The target was a DUF6979 family protein from Alteromonadales.

Target sequence: MRGDMLGISLNDWLEGTIAKVKNNEPWNKAWLNTYKDLGGQSLESGKKSCPKNAARVLYQNGRITGYDENYKAVSFQEVIENDSVNGVYALMAIDELKQNNSIALSSLVKAVHCKFDKQFGSAPNSDQGAIKLTFKLWHLNKIVQQ

Starting binder sequence: MSEVLRQIAEWLRAQGGSAEQFPATDPEAQVYARKFILAMPDEKERERMLNELNKFKNNPDYEIDFYLDKEGTITLKLVDENGKVLAKGSLKI

Every structure and binding effect described here was predicted by computation, not measured.

## Design 1

With E63D/K88Y, the binder was predicted to bind worse, so the starting sequence stayed as our baseline. On binder strand 2, Glu63 had made a salt bridge to target Lys52 and a hydrogen bond to target Asn53. The shorter aspartate kept the bridge but bonded to target Asn28 instead. On strand 4, tyrosine lost the hydrogen bond from Lys88 to target Asn82. Binder Gln21 also lost bonds to target Ser84 and Asn86, and new packing elsewhere apparently did not compensate.

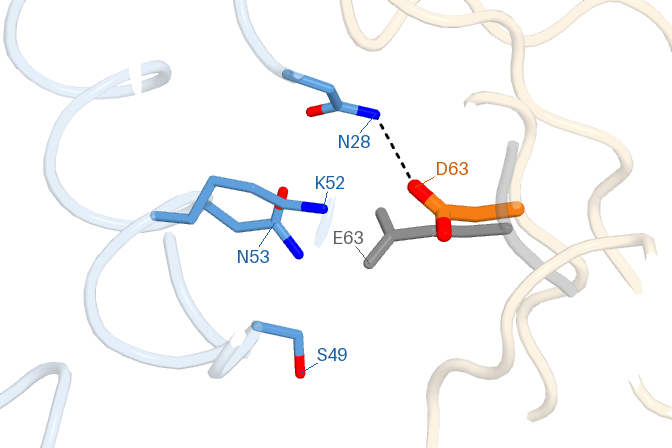
E63D near target Asn28, Ser49, Lys52 and Asn53, with the old side chain gray, the new one orange and target residues blue. Here and below, any dashes link polar atoms that lie close in one sampled model; the text goes by what most predictions agree on, which may be fewer bonds.

## Design 2

Against the baseline, A19R/K77Y lost heavily on predicted affinity. Binder Ala19, on strand 1, had rested against target Val85, while Lys77, on strand 3, had hydrogen-bonded to the backbone of target Ile80 and Asp83. The variant could not be placed reliably. Perhaps arginine was too bulky, or tyrosine could not replace an amine suited to backbone carbonyls.

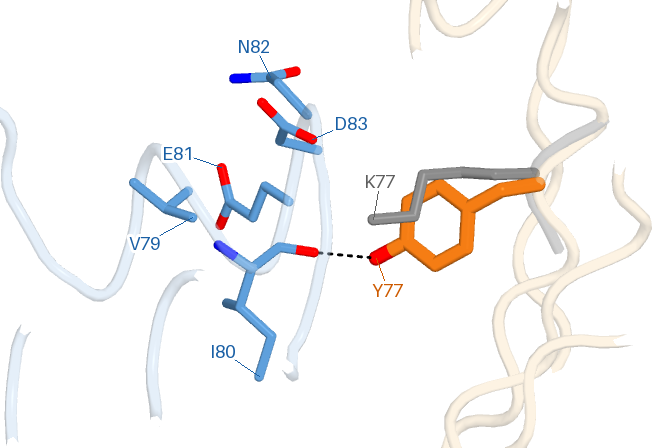
K77Y beside target residues Val79 through Asp83.

## Design 3

Our calculations indicated that L68F/G83N strongly disfavored complex formation. Binder Leu68, on strand 2, had no lasting target contact, and loop residue Gly83 only grazed target Arg56 and Asp83. No trustworthy complex emerged, and those sparse contacts did not explain why.

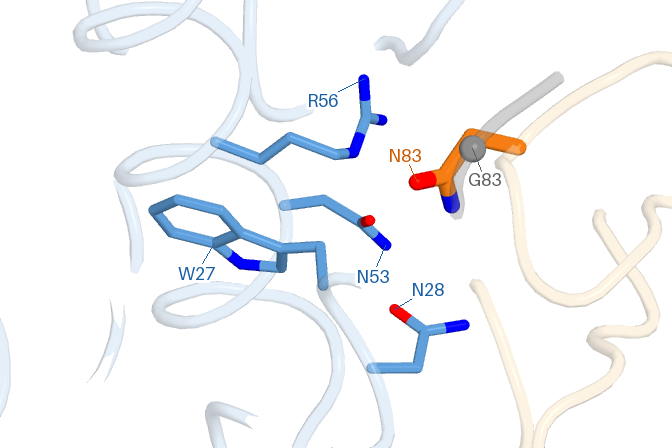
G83N with target Trp27, Asn28, Asn53 and Arg56.

## Design 4

Once the binder acquired K77S/N82E, the modelled complex was far less stable. Binder Asn82, in a loop, had leaned on target Pro26 and hydrogen-bonded to the backbone of target Trp27. The new arrangement was uncertain, but glutamate lacks asparagine's hydrogen-bond donor, and serine was probably too short to reach the partners of binder Lys77.

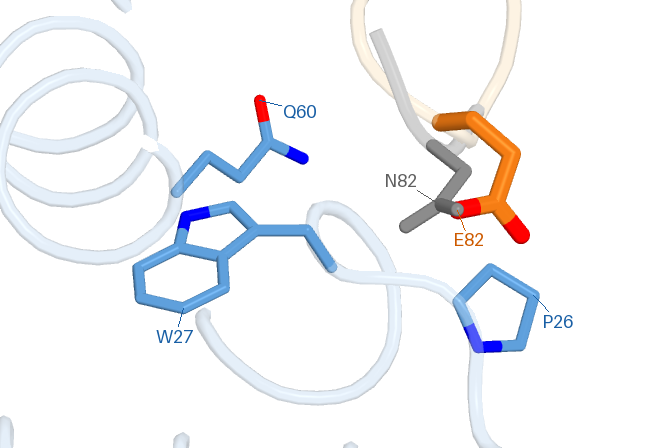
N82E with target Pro26, Trp27 and Gln60.

## Design 5

The A19S/Q21E variant was a keeper, predicted to bind far better, and became the baseline. Binder Ser19 lay against target Val85, as alanine had. Also on strand 1, Glu21 retained glutamine's hydrogen bonds to target Asn53, Ser84 and Asn86. It added packing against Ser84, a bond to the backbone of Val85, and another from its own backbone to target Ser49. A carboxylate plausibly suited this cluster of donors, although neither mutation was tested alone.

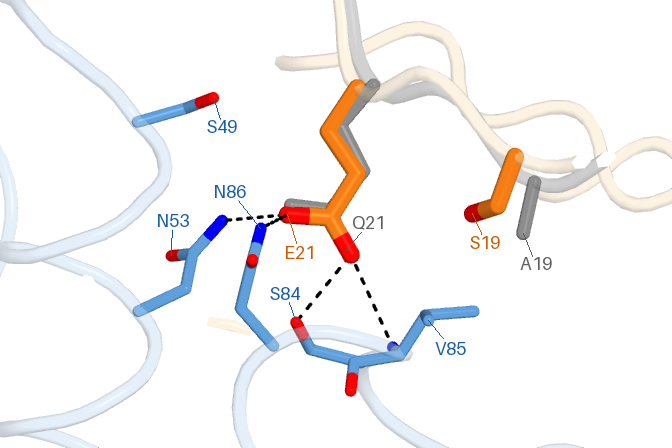
A19S/Q21E with target Ser49, Asn53, Ser84, Val85 and Asn86.

## Design 6

When E21L/D65G was made, predicted binding became much worse. Leucine could not form the hydrogen bonds of binder Glu21 and merely brushed target Ser49, Asn53 and Ser84. Binder Glu63 also lost its bond to target Asn53. Binder Asp65 had only skimmed target Asp83, but glycine there may have loosened strand 2.

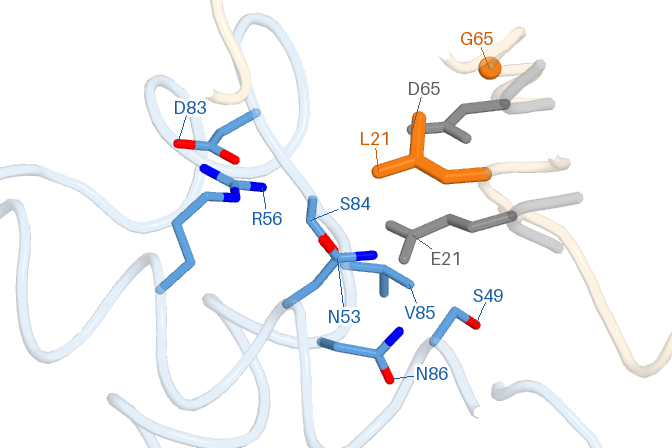
E21L/D65G with target Ser49, Asn53, Arg56 and Asp83 through Asn86.

## Design 7

Compared with the baseline, D80Y/N82R fell far behind on computed affinity. In the binder loop, Asp80 had scarcely met target Asn28, whereas Asn82 had engaged target Pro26, Trp27 and Gln60. No dependable placement was found, possibly because the larger side chains disturbed the loop's fit.

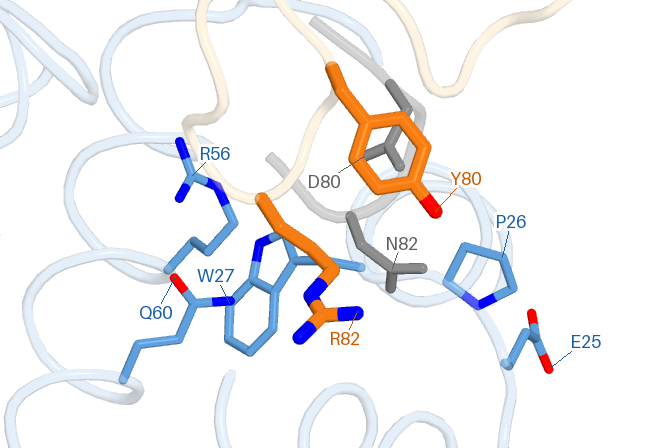
D80Y/N82R with target Glu25, Pro26, Trp27, Arg56 and Gln60.

## Design 8

The calculations showed Y67F/E81D favoring complex formation, and both mutations were carried forward. On binder strand 2, Tyr67 had contacted target Ile80 and Val85. Without the hydroxyl, Phe67 also reached target Phe116 and Phe120, suggesting that this greasy patch preferred a fully nonpolar ring. In the binder loop, Asp81 kept glutamate's packing with target Pro26 and its backbone pairing with Trp27 and Asn28, although a further bond to Asn28 disappeared. Either mutation could have contributed.

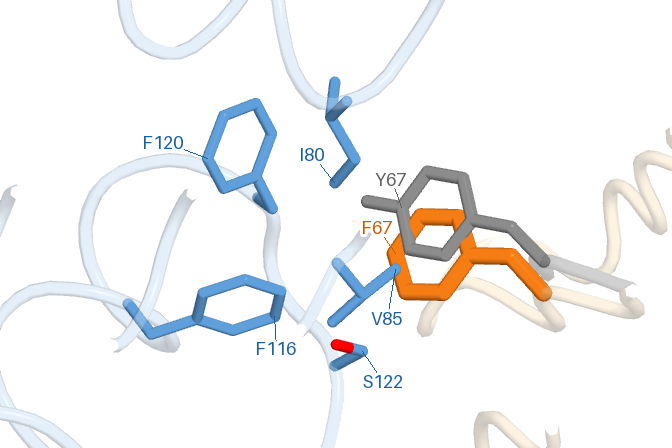
Y67F with target Ile80, Val85, Phe116, Phe120 and Ser122.

## Design 9

With A14S/S18N in place, the complex was predicted to be about as stable as before, and the baseline stood. Binder position 14, in helix 1, had no regular partner either way. Loop residue Asn18 turned serine's glancing touch on target Ser122 into packing and a hydrogen bond, without evident benefit.

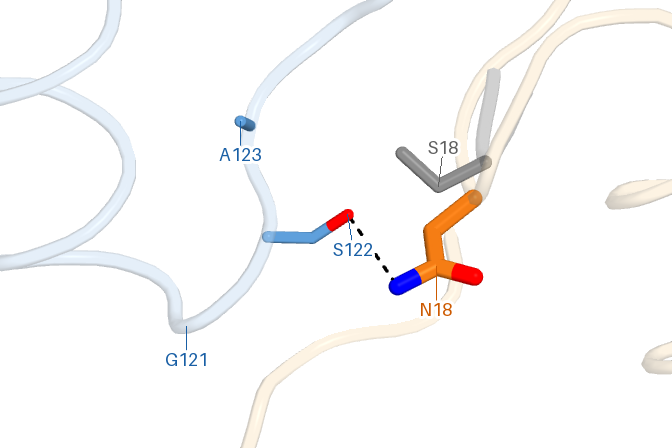
S18N with target Gly121, Ser122 and Ala123.

## Design 10

The E63L/F67Y/N82H variant was dropped, with far worse predicted binding. Leucine removed the charge that had paired with target Lys52, tyrosine returned a hydroxyl to the nonpolar patch, and histidine replaced the asparagine bonded to target Trp27. Without a credible structure, the blame could not be divided.

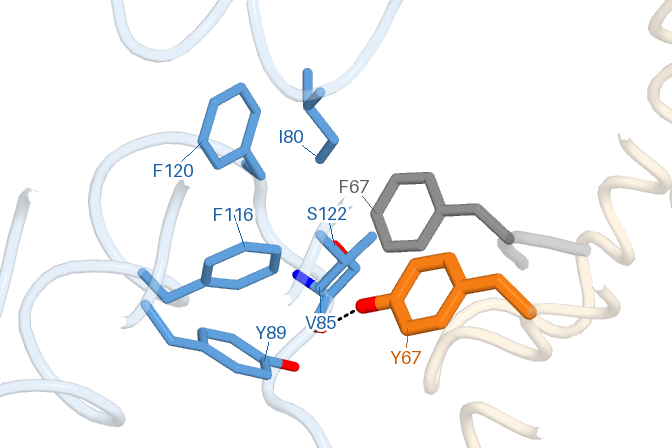
F67Y with target Ile80, Val85, Tyr89, Phe116, Phe120 and Ser122.

## Design 11

Given E63P/N82E/V85A, the binder was expected to bind far worse. Its position on the target was unresolved. Proline could not keep the salt bridge to target Lys52 and may have distorted strand 2. Glutamate again replaced binder Asn82, while alanine trimmed the binder's loop residue Val85, which had rested on target Asn82.

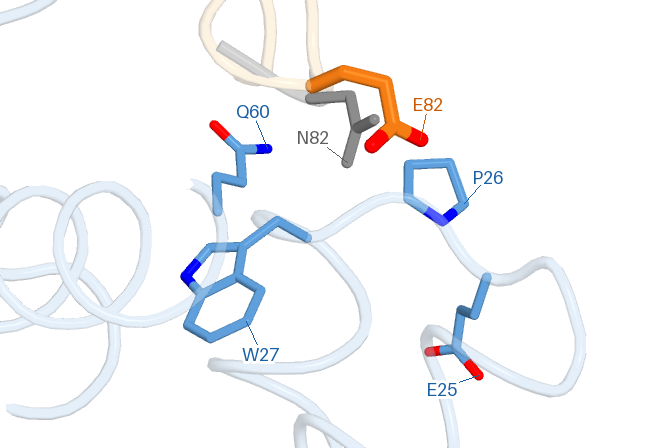
N82E with target Glu25, Pro26, Trp27 and Gln60.

## Design 12

Against the baseline, L68V/D69A roughly tied on predicted affinity and was not adopted. On binder strand 2, Val68 gained a backbone hydrogen bond to target Ser122, while Ala69, like aspartate, hardly touched target Phe120. The backbone of binder Ser18 also bonded to target Asn125, but these additions seemed to matter little.

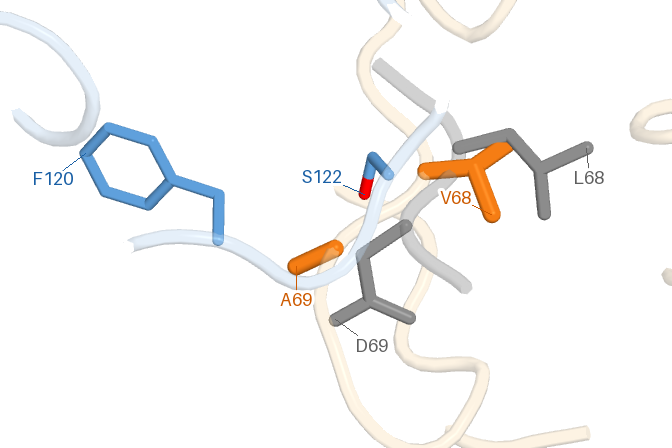
L68V/D69A with target Phe120 and Ser122.

## Design 13

Our calculations indicated that S18N/L68V/D69A was essentially neutral toward complex formation, leaving the baseline unchanged. Binder Asn18 and Val68 only grazed target Ser122, and Ala69 only grazed target Phe120. The residues they replaced had offered similarly little.

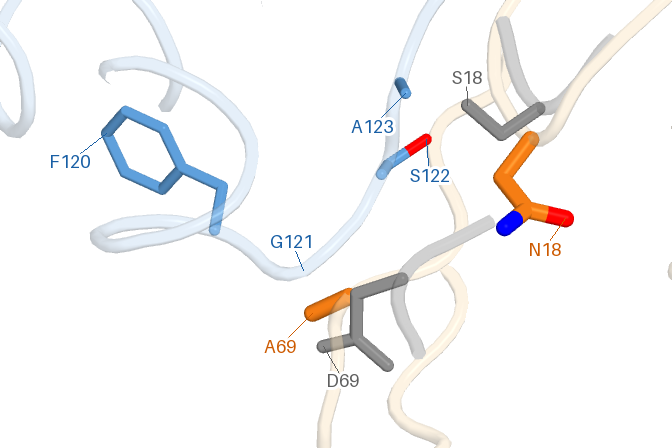
S18N/D69A with target Phe120 through Ala123.

## Design 14

After the binder took on K77I/N82L, the computed complex was much less stable. Neither hydrocarbon side chain could reproduce the old hydrogen bonds to the target backbone, from Lys77 to Ile80 and Asp83, and from binder Asn82 to Trp27. That may explain why no convincing binding arrangement appeared.

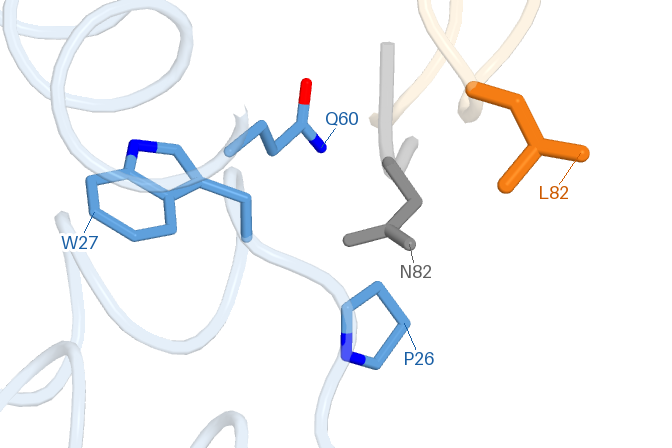
N82L with target Pro26, Trp27 and Gln60.

## Design 15

The D65H/V79L/V85L variant was kept as the new baseline, with better predicted binding. Binder Asp65 and Val79, on strands 2 and 3, had lacked steady partners. Now His65 lay against target Ser84 and Leu79 against target Asp83, while binder Leu85 preserved valine's contact with target Asn82. Binder Glu63 gained a hydrogen bond to target Asn28, and Glu21 lost its backbone bond to target Ser49. Together, the larger side chains probably filled space at the interface.

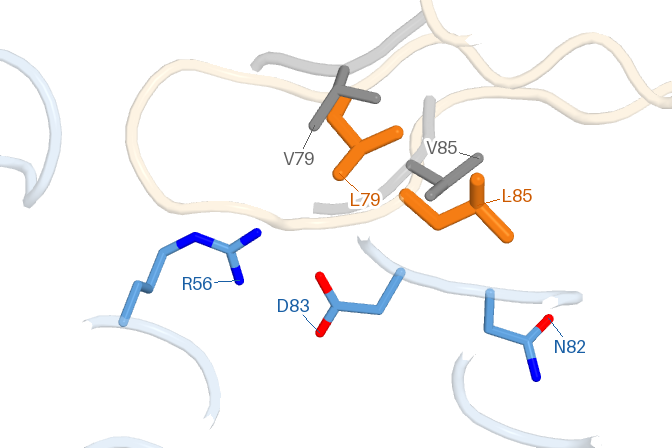
V79L/V85L with target Arg56, Asn82 and Asp83.

## Design 16

When S18N/D69A was introduced, the binder was predicted to bind about equally well, so neither mutation was retained. Unlike serine, binder Asn18 hydrogen-bonded to target Ser122 and the backbone of Ala123, while Ala69 made only faint contacts around target Phe120. The new bonds may simply have replaced bonds to water.

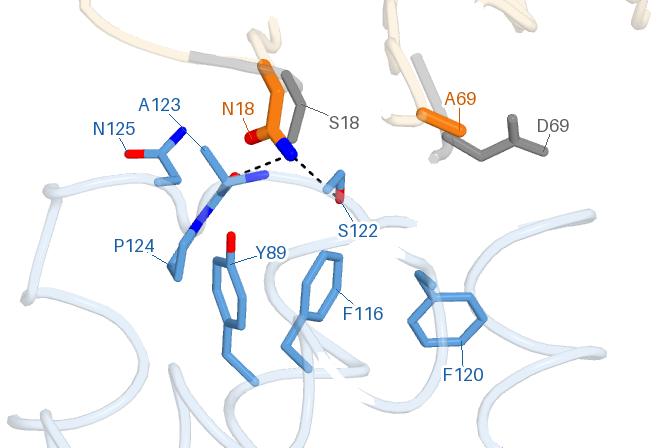
S18N/D69A with target residues including Phe120, Ser122 and Ala123.

## Design 17

Set against the baseline, S18N/T25D came out about level on computed affinity and was set aside. Binder Asn18 settled against target Ser122, and Glu21 against target Ser84, with no apparent payoff. Binder loop position 25 made no sustained contact as either residue.

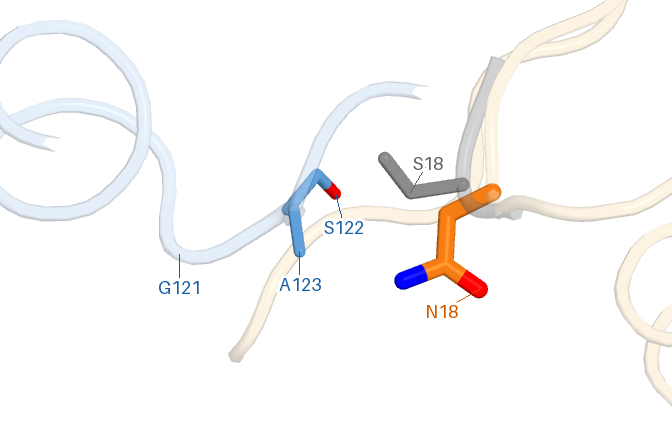
S18N with target Gly121, Ser122 and Ala123.

## Design 18

By our calculations, E21I/K70F/D81V greatly disfavored complex formation. Isoleucine could not sustain the polar network of binder Glu21, a likely cost. But the binder loops changed too: Lys70 had touched target Gly121, and Asp81 had engaged target Pro26 and Asn28. The variant's own contacts could not be established.

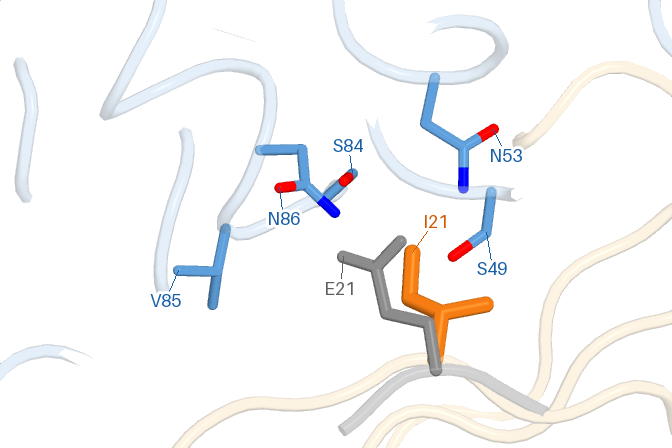
E21I, with the variant laid onto the earlier design's pose, near target Ser49, Asn53, Ser84, Val85 and Asn86.

## Design 19

Once the binder carried N54D/F56A, the modelled complex was about as stable as before, and the baseline held. Both positions sat in binder helix 3, without persistent target contact before or after.

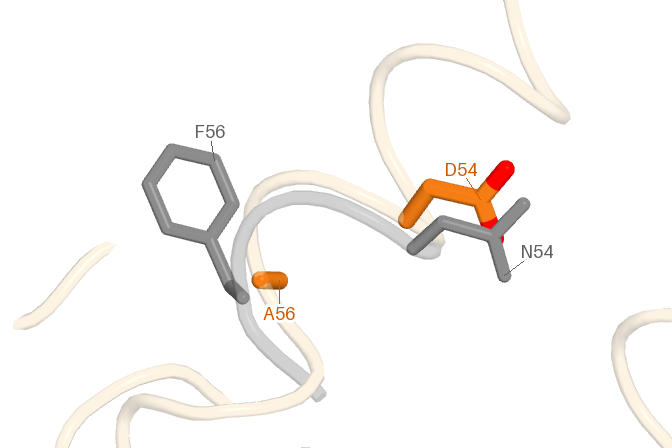
N54D/F56A, with no target residue close enough to be drawn.

## What the predictions favored

The best design overall was design 15, which carried A19S/Q21E/D65H/Y67F/V79L/E81D/V85L and was predicted to bind far better than the start.

Final binder sequence: MSEVLRQIAEWLRAQGGSSEEFPATDPEAQVYARKFILAMPDEKERERMLNELNKFKNNPDYEIHFFLDKEGTITLKLLDDNGKLLAKGSLKI

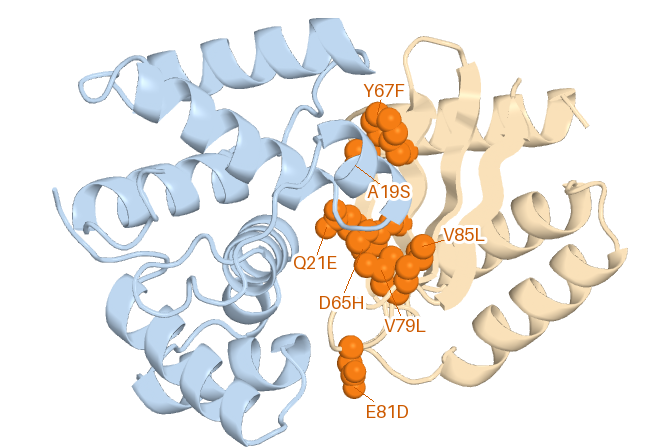
The whole final complex, with the target pale blue, the binder pale orange and side chains that differ from the start as orange spheres.

So what did this target want? Mutations always came in groups, so each preference was an inference. The predictions favored glutamate at binder position 21, accepting hydrogen bonds around target Asn53, Ser84 and Asn86, and phenylalanine at 67, against target Ile80, Val85 and Phe116. They also favored a small residue at binder position 19 and fuller packing from His65, Leu79 and Leu85 together.

They supported keeping binder Glu63 for target Lys52, binder Lys77 for the target backbone at Ile80 and Asp83, and the binder's Asp81 and Asn82 along target Pro26 through Asn28. Every design that replaced binder Glu63, Lys77 or Asn82, or made position 21 hydrophobic, had weaker predicted binding, so those were the changes to avoid. Extra contacts around target Ser122 and mutations in the binder's helices brought no clear predicted gain.